Client: The target is a DUF1659 domain-containing protein from Bacillota, possibly just one domain of it: MALSSTTIATDLVLVMDNGVGASGQVLTKARKYGAVKTTAVNNDIYAVAQIISGLQDQSLVAVQRKDTVEIENF

The starting binder is a nanobody, numbered sequentially along its chain: QVQLQESGGGLVQAGGSLRLSCAASGSTSGISIMGWYRQAPGKLRELVAAIDSDGGTSYADSVKGRFTISRDNAKNTVYLQMNSLKAEDTAVYYCNALTEERGLYDLYWGQGTQVTVSS

Where do they meet?

Consultant: The site spans a helical stretch of the target, from Asn43 to Leu55, and a neighbouring strand and loop, from Tyr33 to Lys37. The binder's CDR3 runs along the strand and reaches the helix, which is also covered by CDR1, CDR2 and the framework residues Tyr37, Leu47 and Trp109. All structures and binding effects here are computed, and none is measured. Each variant is compared with the parent, meaning the best design so far.

Client: The binder's Gly56, in CDR2, only grazes target Leu55. Does G56D disrupt association?

Consultant: No, predicted association is unaffected, and the parent stays. Asp56 is just as peripheral, so its charge probably has little to interact with.

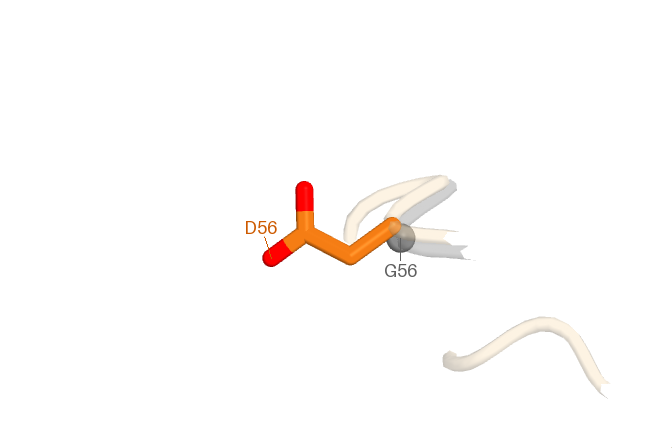
G56D, with no target residue near enough to draw; close-ups show old side chains in gray, new ones in orange and target residues in blue. The close-ups each come from a single predicted structure, whose polar contacts are dashed; a bond that most other predictions lack is treated as absent in the text.

Client: In the binder, Ala50 of CDR2 rests on target Leu55, and Tyr108 of CDR3 brushes target Lys37. Does A50T with Y108E strengthen the hold?

Consultant: No, modelled binding stays roughly where it was, so neither swap is kept. Thr50 reaches target Ile51 as well as Leu55, while Glu108 remains marginal and forms no salt bridge. A small branched residue seems to fit at 50.

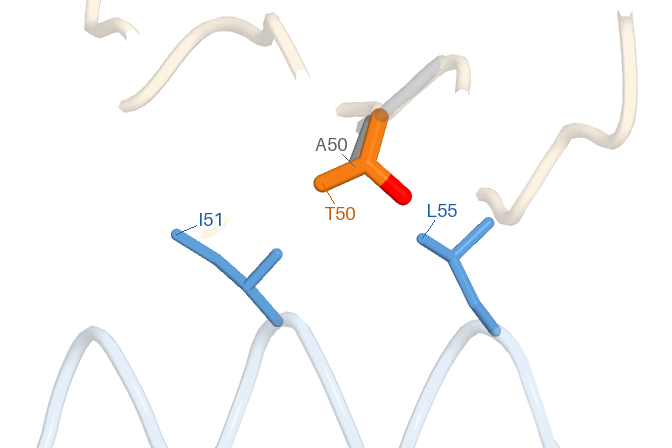
A50T beside target Ile51 and Leu55.

Client: The binder's Ile33, in CDR1, lies against target Ile51 and Leu55. Its Gly103, in CDR3, shares a backbone hydrogen bond with target Ala35. Is I33L with G103D a gain, a loss or neutral?

Consultant: A predicted loss. No reliable bound arrangement emerges, so there are no new contacts to read. Glycine may permit a backbone shape that aspartate resists, but either swap could be responsible.

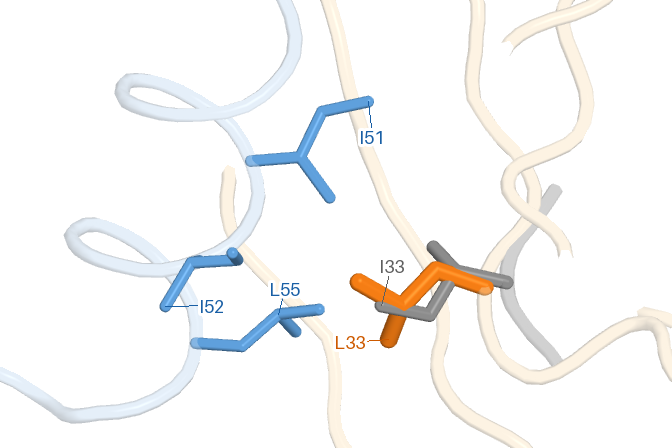
I33L with target Ile51, Ile52 and Leu55.

Client: The binder's Ser58, in CDR2, touches target Gly54 and Leu55 and hydrogen-bonds to the Gly54 backbone. Can you tell me whether S58F damages the interface?

Consultant: No, it likely benefits predicted binding, and this variant becomes the parent. Phe58 gives up the hydrogen bond but lies against the same residues. Glycine leaves an open patch on a helix, and a flat ring probably covers that patch and the adjoining leucine better than serine does.

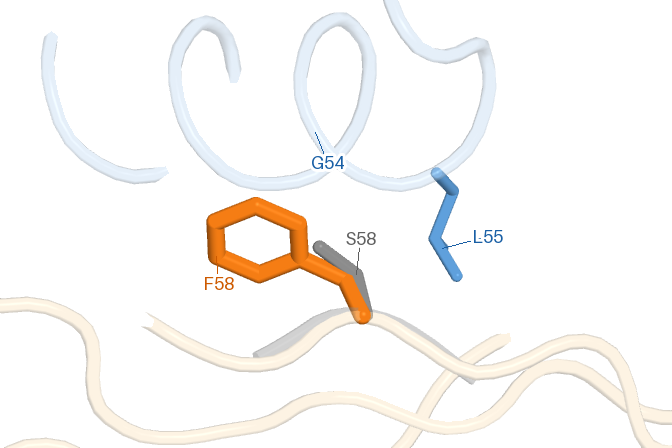
S58F against target Gly54 and Leu55.

Client: Besides that ring, the binder has Tyr105 in CDR3, which contacts target Tyr33, Gly34, Val48 and Ile52 and bonds to the Ala35 backbone. Does F58Y with Y105F disrupt association?

Consultant: No, association is computed to be about the same, and the parent stands. Tyr58 keeps its contacts, and Phe105 keeps all but target Val48. The rings seem to matter more than the hydroxyls, although opposing effects could cancel.

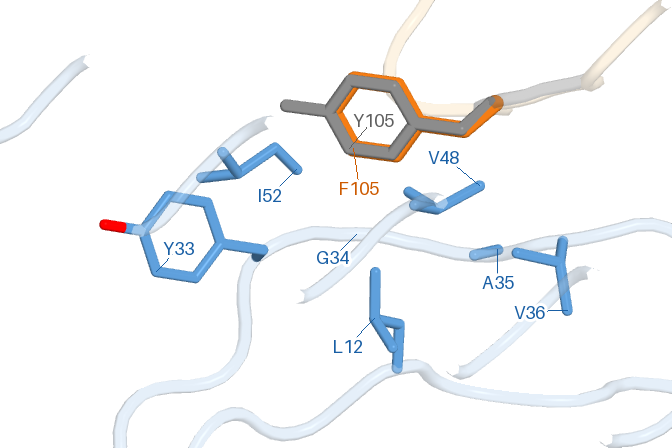
Y105F among target residues including Tyr33, Ala35, Val48 and Ile52.

Client: The binder's Leu104, in CDR3, sits against target Ala35 and Val36. Does L104W tighten its grip?

Consultant: No, predicted binding gets weaker. Trp104 touches the same residues, so the contacts don't explain the drop. Possibly the bulky ring is awkward to accommodate along the strand.

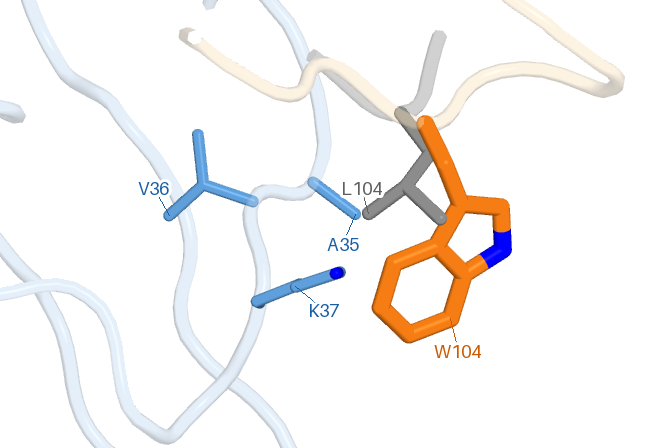
L104W near target Ala35, Val36 and Lys37.

Client: Take the binder's Ala50, on target Leu55, and Gly103, bonded to target Ala35. How would you label A50H with G103I?

Consultant: A large predicted loss, with no dependable model of the complex. Histidine may crowd the helix, and isoleucine may restrict the CDR3 backbone. Both variants replacing Gly103 fare badly, but each carries a second swap.

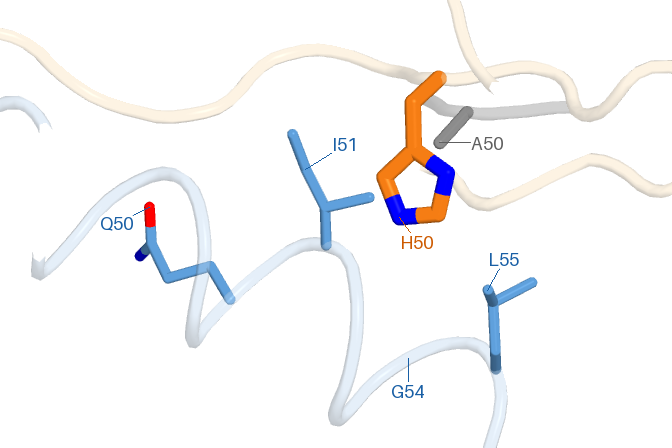
A50H facing target Gln50, Ile51, Gly54 and Leu55.

Client: In the binder's CDR3, Asp106 forms a salt bridge with target Lys37, and Leu107 contacts target Asp44 and Val48. Would D106Y with L107P damage the interface?

Consultant: Yes, predicted binding likely suffers badly, and the binder has no convincing placement. Tyrosine removes a charge and adds bulk, while proline constrains the backbone. This variant alone cannot separate those effects.

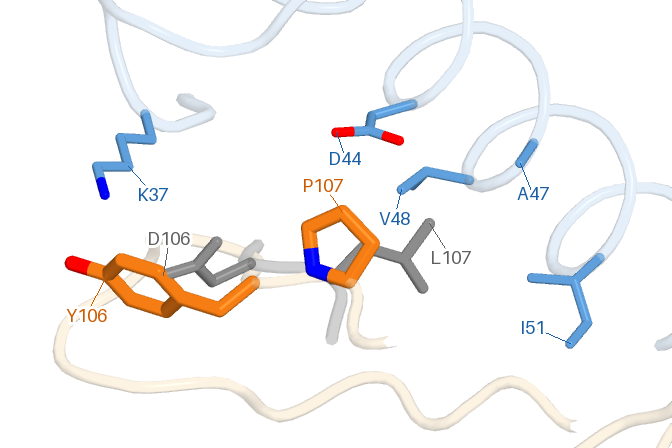
D106Y and L107P near target Lys37, Asp44 and Val48.

Client: The binder's Ile33 meets target Ile51 and Leu55, and its Tyr105 lies between the target's strand and helix. Does I33Y with Y105R disrupt association?

Consultant: Yes, modelled association is disrupted. The binder's new Tyr33 adds target Ile52. Arg105 gains backbone hydrogen bonds to target Tyr33 and Lys37 but leaves Val48 and Ile52, and the binder's Gly103 loses its bond to target Ala35. Extra polar contacts may be poor compensation for a ring on that hydrophobic patch, though I33Y could also contribute.

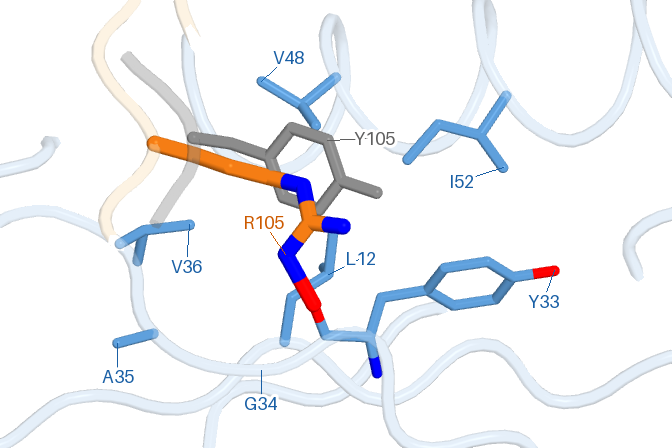
Y105R with target residues including Tyr33, Ala35, Val48 and Ile52.

Client: What about I33L with D106E, altering the binder's contact with target Ile51 and Leu55 and its salt bridge to target Lys37? Does that strengthen binding?

Consultant: No, binding is predicted to weaken. Both new residues keep the old contacts, and the binder's Leu104 even adds target Lys37. The contacts offer no explanation, though side-chain shape or length may matter.

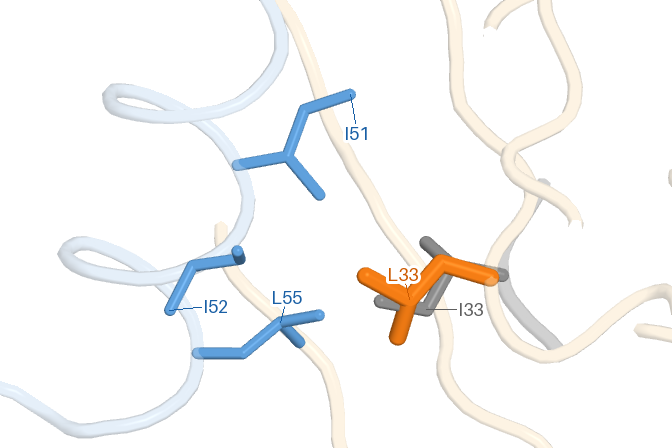
I33L next to target Ile51, Ile52 and Leu55.

Client: Next comes I33V with L104R, where the binder's isoleucine touches target Ile51 and Leu55 and its leucine touches target Ala35 and Val36. Gain, loss or neutral?

Consultant: Neutral in the predictions, so the parent is unchanged. Val33 holds both contacts, perhaps because it branches like isoleucine. Arg104 keeps only target Ala35, and the binder's Asp106 loses its salt bridge, which suggests that bridge is not indispensable.

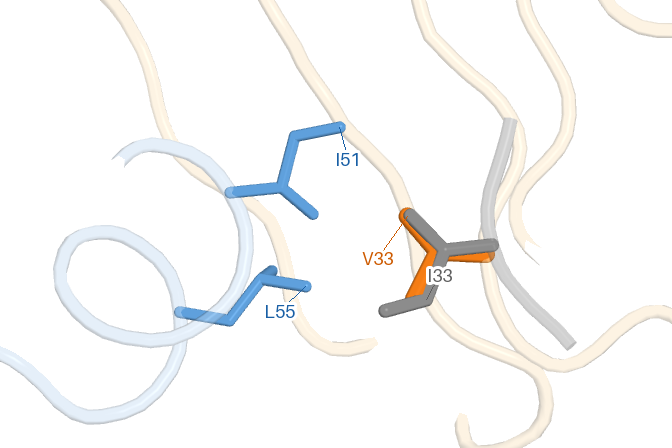
I33V against target Ile51 and Leu55.

Client: The binder's Ser29, in CDR1, makes no lasting contact with the target. Does S29D harm the interface?

Consultant: No, predicted binding likely holds, and the swap is not adopted. Asp29 also stays clear of the target, which probably explains the indifference.

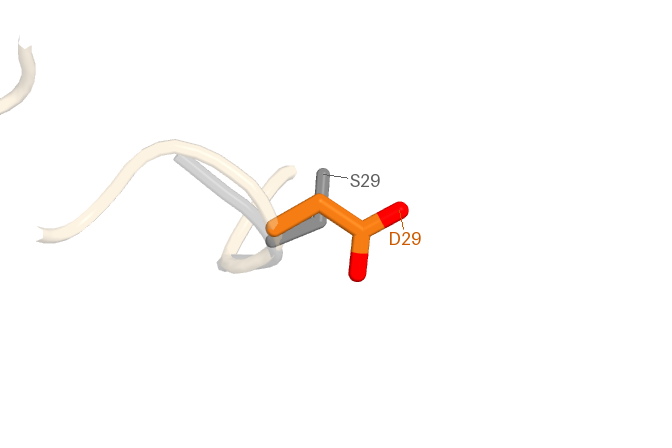
S29D, with no target residue close enough to show.

Client: Does I33W alone, at the binder's contact with target Ile51 and Leu55, disrupt association?

Consultant: Yes, the predictions show weaker association. Trp33 extends to target Val48, but the binder's Tyr37 loses its hydrogen bond to target Gln50. The large ring may shift how the binder sits on the helix, so touching more residues need not mean fitting better.

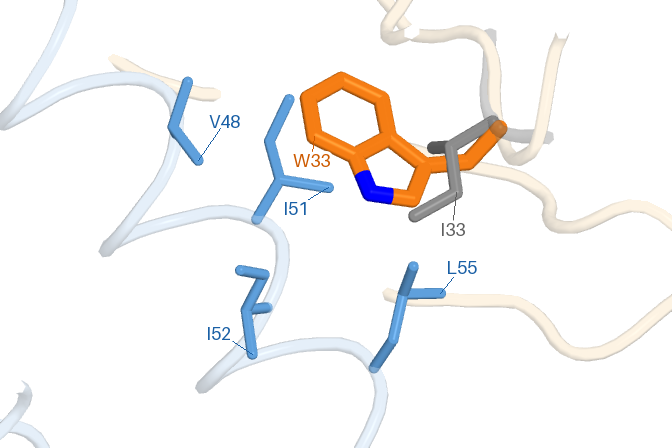
I33W with target Val48, Ile51, Ile52 and Leu55.

Client: The binder's Phe58 covers target Gly54 and Leu55, and its Leu107 meets target Asp44 and Val48. Does F58I with L107D strengthen the hold?

Consultant: No, predicted binding gets far weaker, and no trustworthy complex emerges. Aspartate would put a negative charge near the target's Asp44 and hydrophobic Val48, while isoleucine lacks a flat ring. Either or both could be costly.

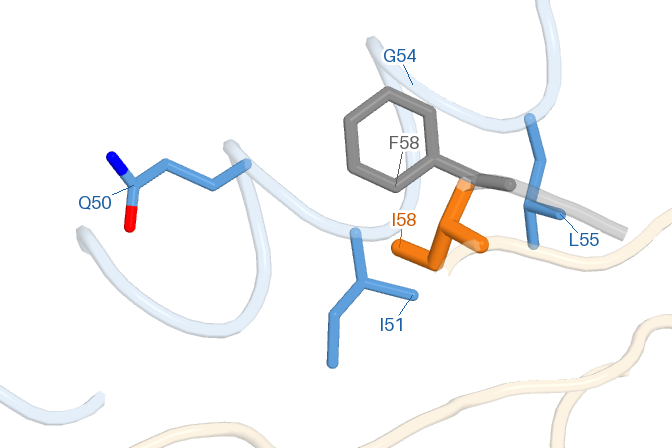
F58I near target Gln50, Ile51, Gly54 and Leu55.

Client: The binder's Gly30, in CDR1, has no steady partner on the target, while its Leu107 touches target Asp44 and Val48. How do you label G30L with L107P?

Consultant: A predicted gain, and both swaps enter the parent. Leu30 stays off the target, and Pro107 keeps leucine's contacts. The binder's Arg45 gains a salt bridge to target Asp44, its Ala50 reaches target Ile51, and its Leu98 reaches target Ile52. Its Tyr37 loses the bond to target Gln50, and its Tyr105 leaves target Tyr33.

Proline may steady CDR3 in a useful shape, but Leu30 could act indirectly, so neither gets sole credit. Since proline is tolerated here, D106Y becomes the likelier culprit in their earlier pairing.

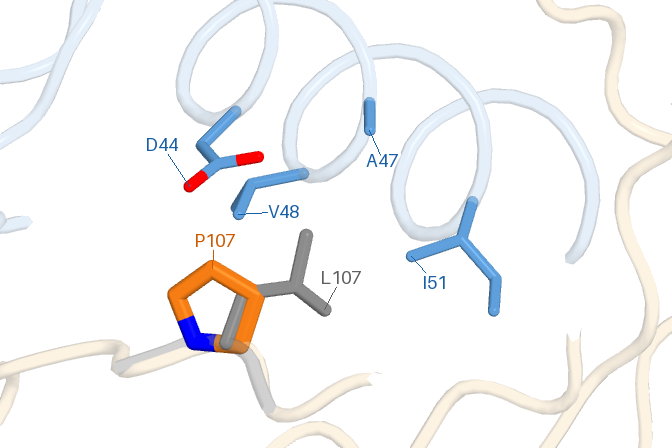
L107P beside target Asp44, Ala47, Val48 and Ile51.

Client: In the binder's CDR2, Gly56 skims target Leu55, and Phe58 lies on target Gly54 and Leu55. Would G56S with F58L damage the interface?

Consultant: Yes, modelled binding likely suffers greatly. The new residues touch the same partners, but the binder's Ala50 loses target Leu55 and its Leu98 loses target Ile52. Because position 56 tolerated aspartate in an earlier parent, I suspect the missing ring at 58, though that swap is not isolated.

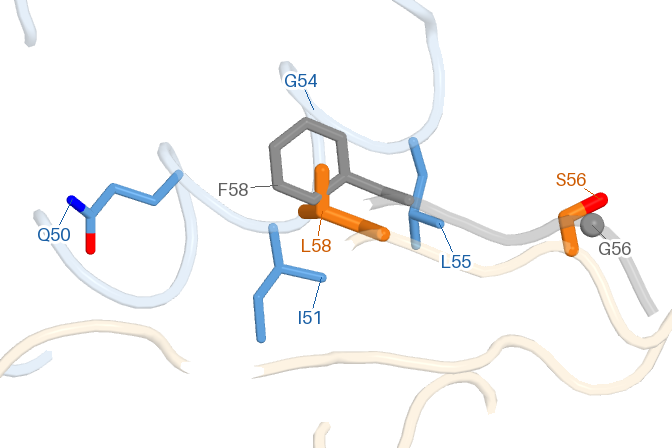
F58L and G56S near target Gln50, Ile51, Gly54 and Leu55.

Client: In the binder's CDR3, Leu98 and Tyr105 both contact target Val48 and Ile52, and Tyr105 bonds to the target's Ala35 backbone. Does L98V with Y105F disrupt association?

Consultant: No, predicted association is promoted, and both swaps are kept. Phe105 preserves tyrosine's contacts, while Val98 withdraws and only brushes target Ile51. The binder's Asp52 now touches target Leu55, though its Tyr37 leaves target Ile51 and its Arg45 loses the salt bridge. The contacts don't clearly explain the gain. Y105F was earlier part of a neutral pair, so the smaller valine or the combination may ease the fit.

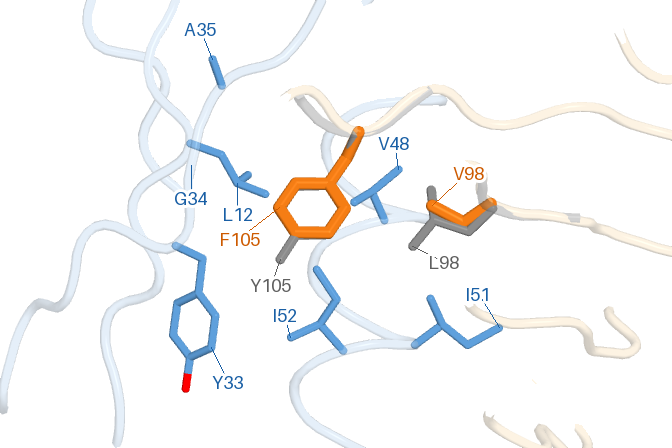
L98V and Y105F among target residues including Ala35, Val48, Ile51 and Ile52.

Client: Which design comes out best overall?

Consultant: That last variant, carrying G30L, S58F, L98V, Y105F and L107P: QVQLQESGGGLVQAGGSLRLSCAASGSTSLISIMGWYRQAPGKLRELVAAIDSDGGTFYADSVKGRFTISRDNAKNTVYLQMNSLKAEDTAVYYCNAVTEERGLFDPYWGQGTQVTVSS

It is predicted to bind far better than the starting design, with moderate confidence in the modelled interface.

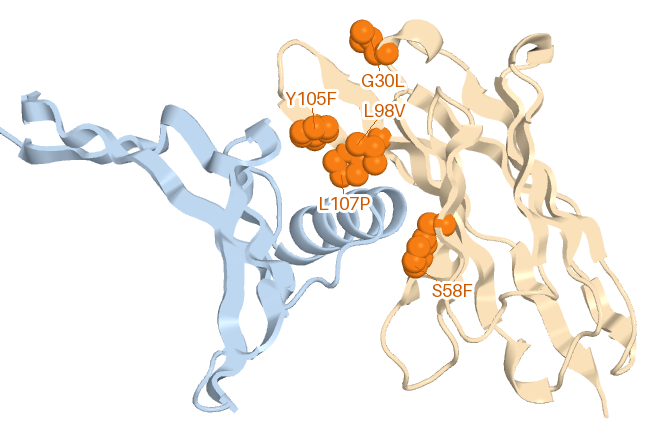
The final complex, with the target pale blue, the binder pale orange and side chains that differ from the start as orange spheres.

Client: So what does this target want from a binder?

Consultant: The predictions favor close, mostly hydrophobic cover of its helix, plus backbone pairing with its strand. On the binder, that means an aromatic ring at 58 over target Gly54 and Leu55, isoleucine or valine at 33, and a small residue at 50, the latter two positions facing target Ile51 and Leu55. Framework Tyr37 and Trp109 supply hydrogen bonds to the target's Ala47 backbone and Asp44, while framework Leu47 covers target Gln50 and Ile51.

In CDR3, they favor Gly103 and an aromatic residue at 105, both bonded to target Ala35, with the ring on target Val48 and Ile52. Asp106 facing target Lys37 is worth retaining, and Pro107 and Val98 do well alongside their accompanying swaps.

They disfavor tryptophan at binder positions 33 and 104. On the weaker evidence of paired swaps, they also argue against replacing Gly103 or Asp106, leucine or tyrosine at 33, histidine at 50, an aliphatic residue at 58, arginine at 105 and aspartate at 107.